The site on this ANTAR domain-containing protein from Pseudacidobacterium ailaaui poses a problem of mixed chemistry: its helices display leucines among acidic and basic side chains. A nanobody has to cover the greasy surface while accommodating charges of both signs close by.

Target sequence: MVGVITMQHRLPYRHTSTEVRLLSTIGFLIGAEVERARLETENLQLSDRLETRKLLDRAKSVLQRTFHLTEDEAYSRMQRESRQRRKAMREIAEAILLNADLGRNQDEA

Starting nanobody: EVQLVESGGGVVQPGGSLRLSCVASRIGSRISLMAWYRQTPGNQRDWLATILRSGKQYYADSVKGRFTVSRDNAKNTVYLQMNSLRPEDTALYYCRDSVRGYWGQGTLVTVSS

This is the structural model for those sequences.
Amino acid sequence: MVGVITMQHRLPYRHTSTEVRLLSTIGFLIGAEVERARLETENLQLSDRLETRKLLDRAKSVLQRTFHLTEDEAYSRMQRESRQRRKAMREIAEAILLNADLGRNQDEA
Amino acid sequence: EVQLVESGGGVVQPGGSLRLSCVASRIGSRISLMAWYRQTPGNQRDWLATILRSGKQYYADSVKGRFTVSRDNAKNTVYLQMNSLRPEDTALYYCRDSVRGYWGQGTLVTVSS
């Protein structure tokens, strides 16, 4: 759905086709600008969701290695922490990765 | 895959300043949790600072008050502003993508008279 300010196709009192075309052109340009902004916003939102998923996956991997957990157990632990601390899953994942950075050289196994 | 390229290293006198940059190159790679480390010969890499996607910053005690980490998400770039540099800050400085586990190639900082 496009959030377009709809313009009438012709003016109520005017008979000049030039004025009607000008107003129609302005409406089209406004609509195109609104749609471009909407698409840019959607692209940023999709990119953010992808990066969040990567973040969660990495944090699960760290928990699996550190505590010898299955993927499901690591995820469940993250969910419990999220509820108990009233923090989004992203924040829990960030804390896990920050702690890994603080602790040691955490290059791969 | 993310590739990280650090720059801004060089030779500076004690008390001087440098600003390091770390550019994450590759379409679709958005920086999230990024960190700076440094390494002297014969030692492990020391953590210096981390910046979250929200912009929250965390620092090692050794650099707190002298170094500032910042980010420009539009450019996928993280910066390390280093002030009041000391000879013991001489090291190879790395940025790291903590989410993906990748390291940059490093940029050398030498602080000497």

Residues are numbered sequentially along each chain, not by an antibody scheme. Nothing here is measured: the structures and the effects on binding are a prediction model's presumably reasonable guesses. Every mutation is in the binder, and each step is compared with the parent, the best design up to that point.

The first step is I31L/S98D. In CDR1, I31 has no stable contact, while S98 in CDR3 hydrogen-bonds to target D101. The pair is computed to be unfavorable, and the model cannot place the variant with confidence. An aspartate facing another aspartate suggests repulsion, though the two mutations are not separated.

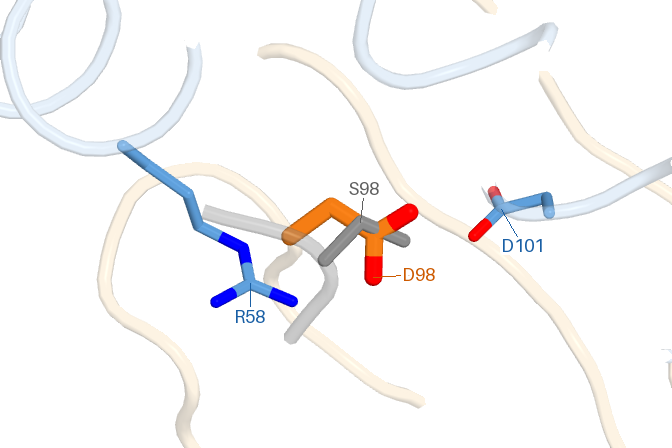
S98D with target R58 and D101, showing the old side chain in gray, the new one in orange and target residues in blue. Each close-up shows one of several predicted models, with close polar atoms joined by dashes; the description keeps to bonds found in a majority of the models.

L52F enlarges a CDR2 leucine that rests against target E94. The result is a predicted loss. No reliable pose emerges, so crowding by the rigid ring is only a guess.

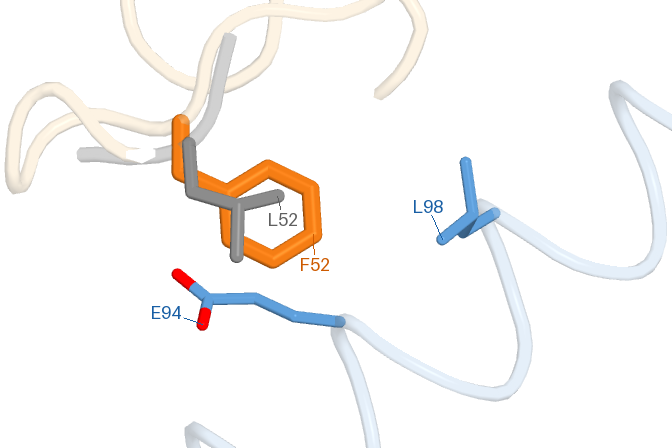
L52F with target E94 and L98.

S98Y replaces the serine bonded to target D101 with an aromatic residue. The modelled interface deteriorates, leaving the binder's position uncertain. Tyrosine keeps a hydroxyl but may hold it too far out to make the same bond.

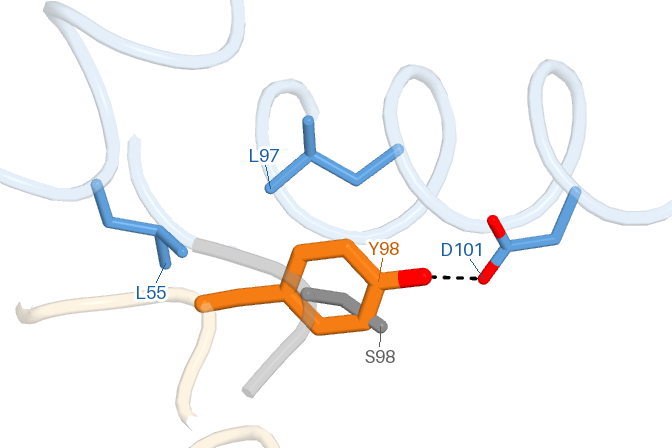
S98Y with target L55, L97 and D101.

G101E adds a side chain to a CDR3 glycine that only grazes target R58. Predicted binding is essentially unchanged. The glutamate lies against R58 and forms a salt bridge, which may only just repay the cost of removing water from both charges.

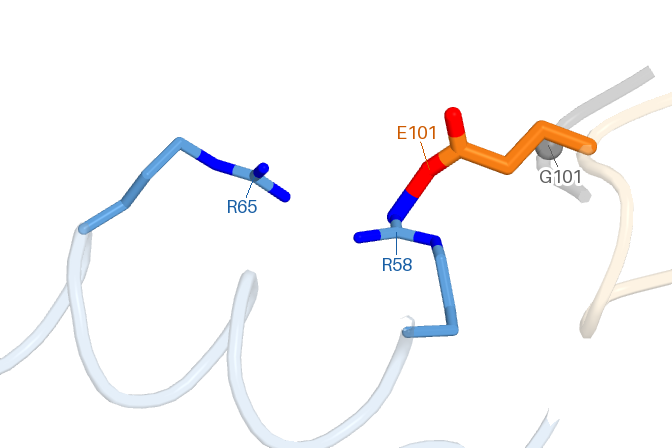
G101E with target R58 and R65.

L33K puts a charge in CDR1 where leucine touches target E94 and L97. It is expected to reduce affinity. The model settles on no clear pose; despite the nearby acid, this spot probably needs a nonpolar group against L97.

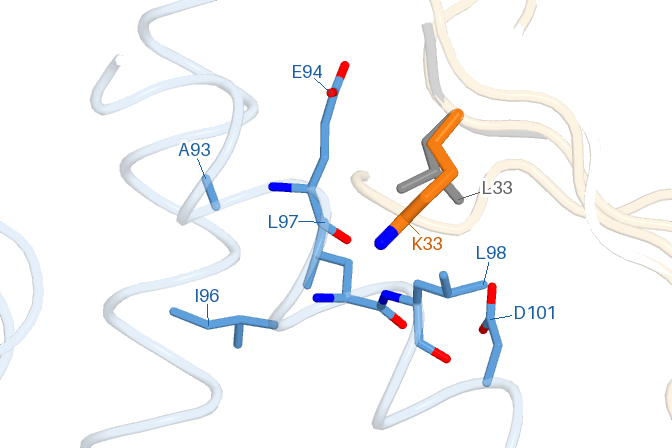
L33K, laid onto the parent's pose, with target A93, E94, I96, L97, L98 and D101.

R53E reverses a CDR2 charge that pairs with target D48 but sits near target R90. The computed effect is neutral. The glutamate bridges to R90 instead, while binder R30 comes against D48 and near R90. With both signs on offer, one pairing seems simply to replace another.

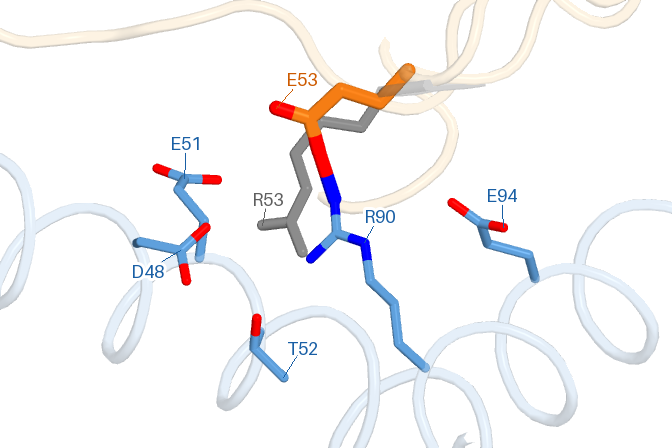
R53E with target D48, E51, T52, R90 and E94.

S32N/G101E combines a change at a CDR1 serine lacking any steady partner with the earlier change at the glycine beside target R58. This is a predicted gain, and both mutations enter the parent. N32 hydrogen-bonds to the side chain and backbone of target E51, and binder E101 bridges to target R58 and R65. Since G101E alone was neutral, the asparagine's longer polar reach probably matters, by itself or together with the glutamate.

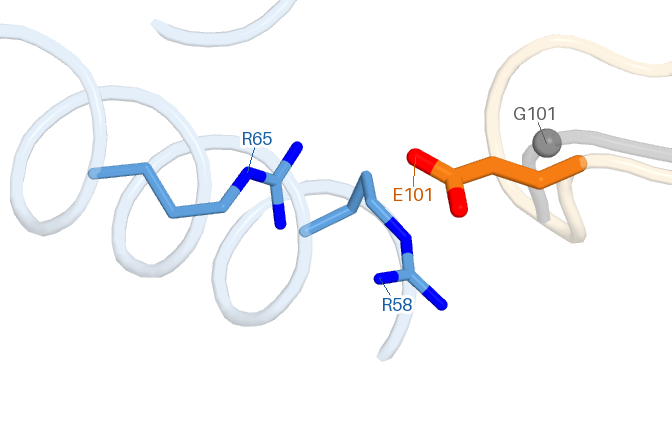
G101E with target R58 and R65.

V99M lengthens a CDR3 valine that nestles against target K54 and L55 while its backbone bonds to target R58. The change is computed to be unfavorable. The docking becomes uncertain, perhaps because only a compact side chain lets the loop lie this close.

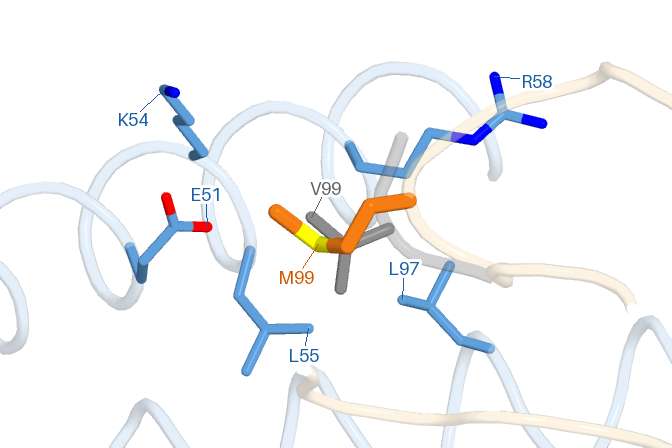
V99M with target E51, K54, L55, R58 and L97.

S29D/Y58A/R100K alters all three CDRs. S29 brushes target S47 and E51, Y58 covers target L98, and R100 pairs with target E51 near K54. The modelled interface deteriorates. D29 finds no lasting partner, although A58 still touches L98 and K100 keeps the salt bridge. The binder also loses its G28 backbone bond to target S47 and its E101 bridge to target R65. Reduced cover over L98 may contribute, but no mutation is isolated.

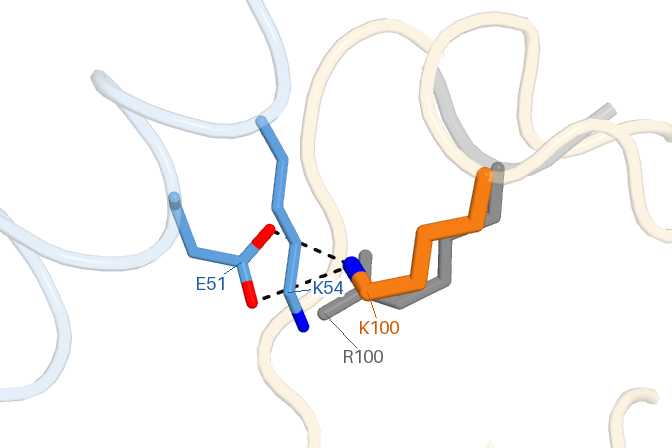
R100K with target E51 and K54.

L52Q/R53Y changes the leucine on target E94 and the arginine paired with target D48. A large loss is predicted, with no dependable pose. Giving up nonpolar packing and a salt bridge together may be too much for CDR2.

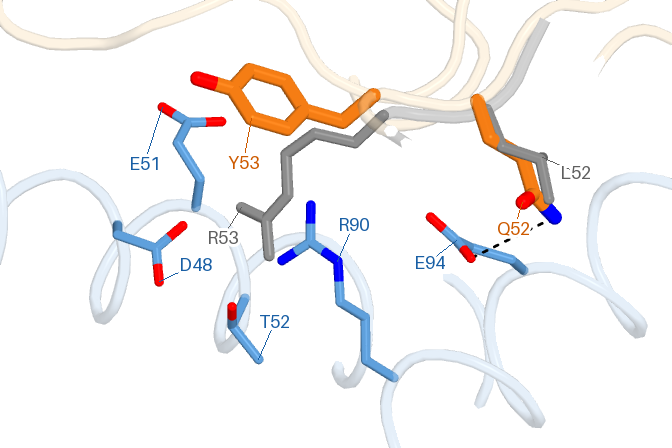
L52Q and R53Y with target D48, E51, T52, R90 and E94.

L33M swaps the leucine on target E94 and L97 for an unbranched, uncharged side chain. It is expected to enhance affinity and is carried forward. Methionine lies across target L97 and L98, and binder R53 gains contact with target E51, though the G28 bond to target S47 goes. Flexibility probably lets methionine fit the leucine patch without bringing in a charge as lysine did.

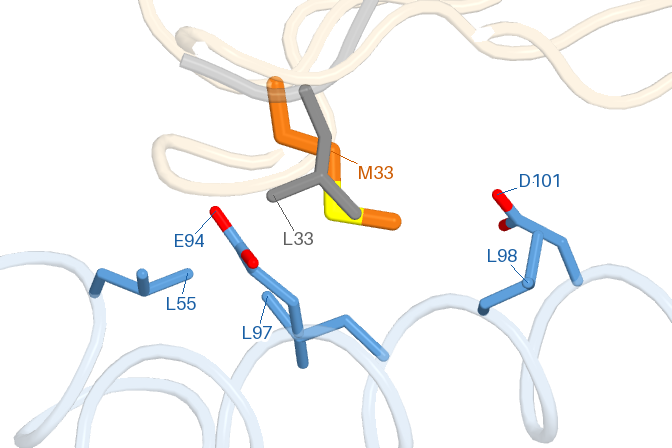
L33M with target L55, E94, L97, L98 and D101.

G28I/I31L/S98K changes two CDR1 residues without stable contacts and a serine that now only skims target R58, L97 and D101. The modelled interface improves, and all three join the parent. K98 runs along target L97 and ends in a salt bridge with target D101, a plausible fit to both surfaces that neither aspartate nor tyrosine offers. I28 and L31 make no steady contact but may reshape their loop, as binder R30 now engages target D48 and the L44 backbone. Binder Y37 gains packing on D101, while T50 loses a hydrogen bond to it. The credit cannot be divided.

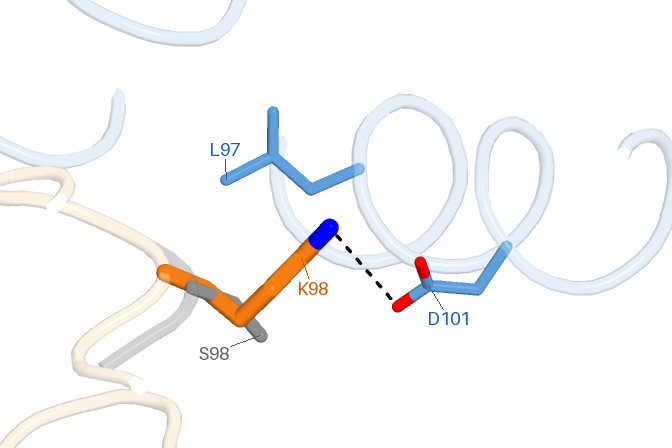
S98K with target L97 and D101.

S29I/R53Y replaces the serine at the edge of target S47 and E51 and the arginine that now touches E51, bonds to T52 and lies near R90. Predicted affinity holds level, so the parent stays. I29 has no regular partner, while Y53 bonds to target D48 and E94 and leans on R90. Binder L31 gains packing, but R30 loses its links to target L44 and D48, and N32 its bond to the E51 backbone. These changes appear to cancel.

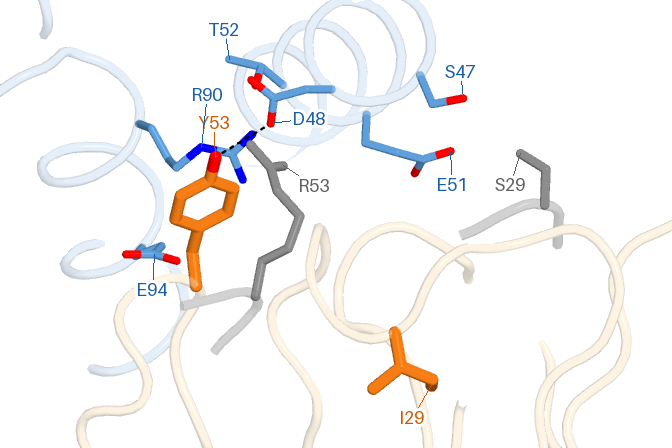
S29I and R53Y with target S47, D48, E51, T52, R90 and E94.

R100L/E101D removes the arginine paired with target E51 and shortens the glutamate resting on target R58. The pair is computed to be strongly unfavorable. L100 only lies against target K54, although the new aspartate bridges to R58. The binder's R30 links and its N32 bond to the E51 backbone also vanish. Leaving E51 without its positive partner is a likely cause.

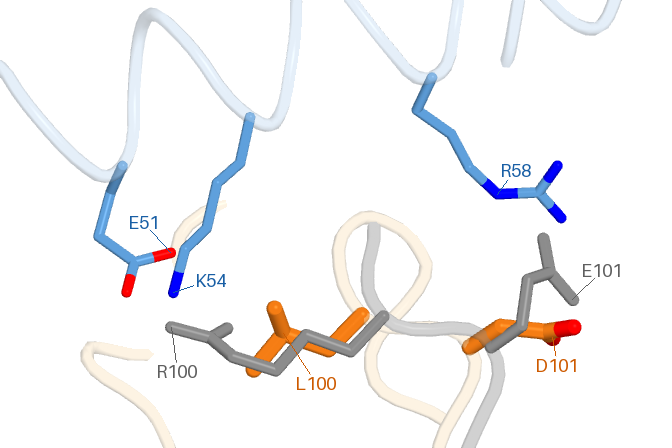
R100L and E101D with target E51, K54 and R58.

R96P/R100N replaces the CDR3 arginines that bridge to target D101 and E51, respectively. The modelled interface deteriorates sharply. P96 makes no lasting contact, and N100 hydrogen-bonds to target E51 and K54. Neutral bonds seem a poor substitute for the salt bridges, and proline may also distort the base of the loop.

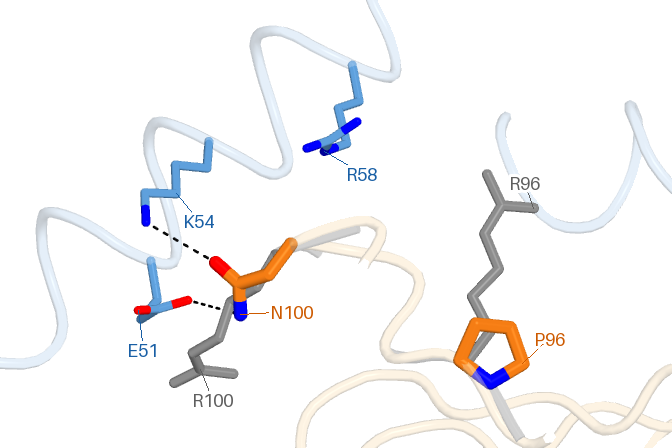
R96P and R100N with target E51, K54 and R58, the parent laid onto the new pose.

M33R/Y58M changes the methionine on target L97 and L98 and the tyrosine on L98. Affinity is expected to fall steeply, and the model gives no trustworthy placement. As with lysine at binder position 33, a charge on the leucine patch is suspect, though losing the ring may add to the cost.

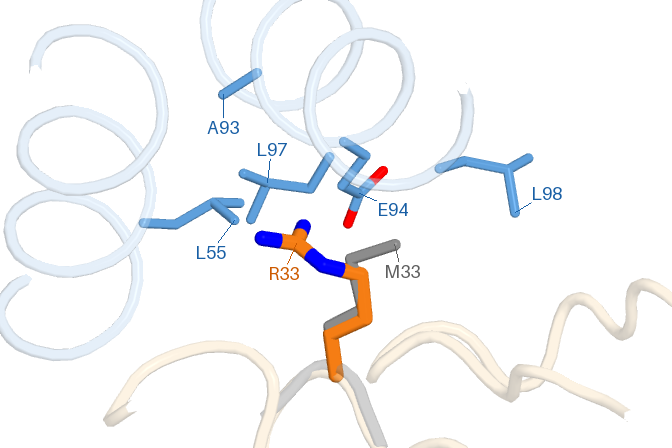
M33R, laid onto the parent's pose, with target L55, A93, E94, L97 and L98.

R96Y/K98R/E101L alters both basic residues paired with target D101, along with the glutamate on target R58. This is a predicted loss. R98 preserves the salt bridge and the packing on target L97, and L101 still touches R58, but Y96 engages nothing steadily. Losing R96 may be responsible, though binder R30 also loses its bridge to target D48.

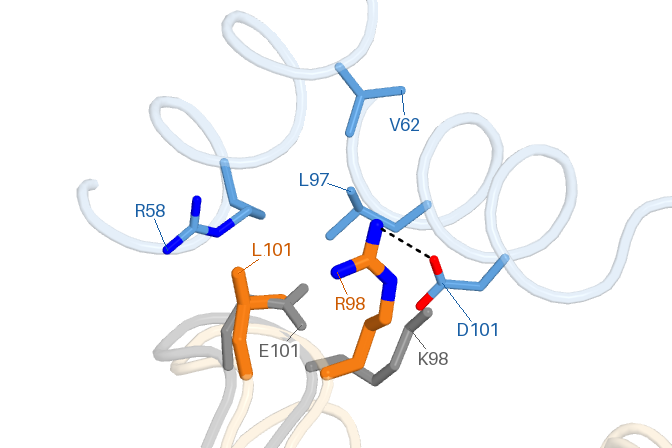
K98R and E101L with target R58, V62, L97 and D101.

R53Y, now alone, replaces the arginine contacting target E51 and T52. It is computed to be unfavorable. The tyrosine scarcely reaches target D48, and binder V99 loses its backbone bond to target R58. The ring's fit appears to depend on context, since it broke even alongside S29I.

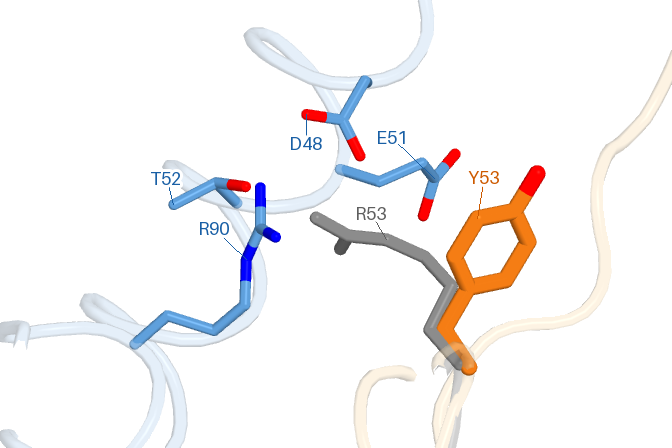
R53Y with target D48, E51, T52 and R90.

T50A/Y58F trims two CDR2 residues that cover target L98. A large loss is predicted. F58 keeps that contact, whereas A50 nearly loses it, and binder R30, N32 and R53 each give up an interaction. A gap over L98 is plausible, but the missing tyrosine hydroxyl could also matter.

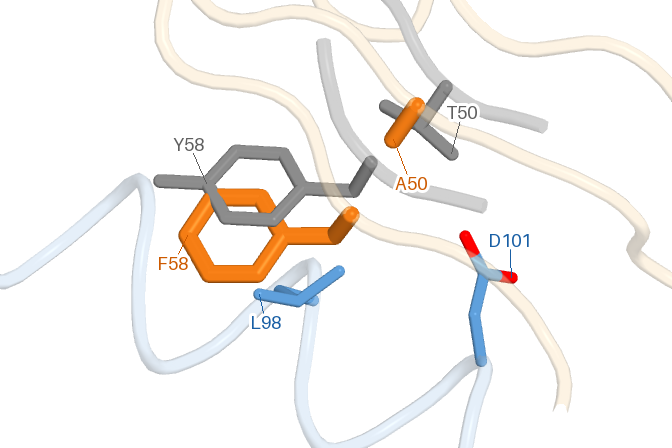
T50A and Y58F with target L98 and D101.

The best design overall carries G28I/I31L/S32N/L33M/S98K/G101E. It is computed to be far more favorable than the start, with moderate confidence in its interface.

Final sequence: EVQLVESGGGVVQPGGSLRLSCVASRIISRLNMMAWYRQTPGNQRDWLATILRSGKQYYADSVKGRFTVSRDNAKNTVYLQMNSLRPEDTALYYCRDKVREYWGQGTLVTVSS

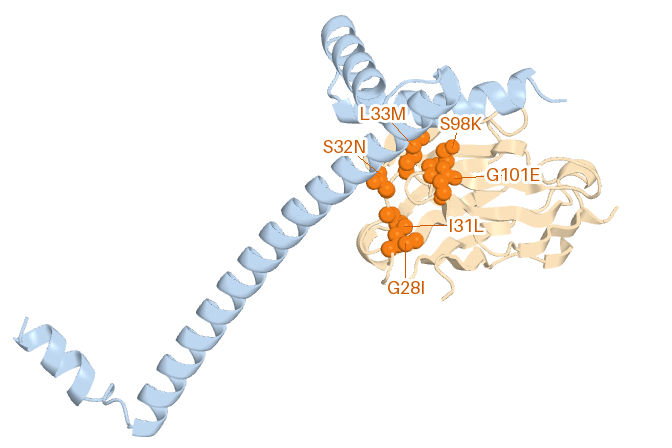
The final complex, with the target pale blue, the binder pale orange and side chains that differ from the start as orange spheres.

The predictions favor uncharged cover over target L97 and L98, supplied by binder M33, T50, Y58 and framework W47. They favor positive partners for the target's acids: binder R96 and K98 at D101, R100 at E51, and R30 at D48. Binder N32 adds hydrogen bonds to E51 and framework Y37 to D101, while the glutamate at binder position 101 suits target R58 but shows no gain alone.

Binder L52 and V99 are best kept at their present size, whereas position 53 tolerated either charge in the starting design. The predictions argue against a positive charge at binder position 33, an acid or tyrosine at 98, and removal of the arginines at 96 and 100, although several of these warnings rest on combined mutations.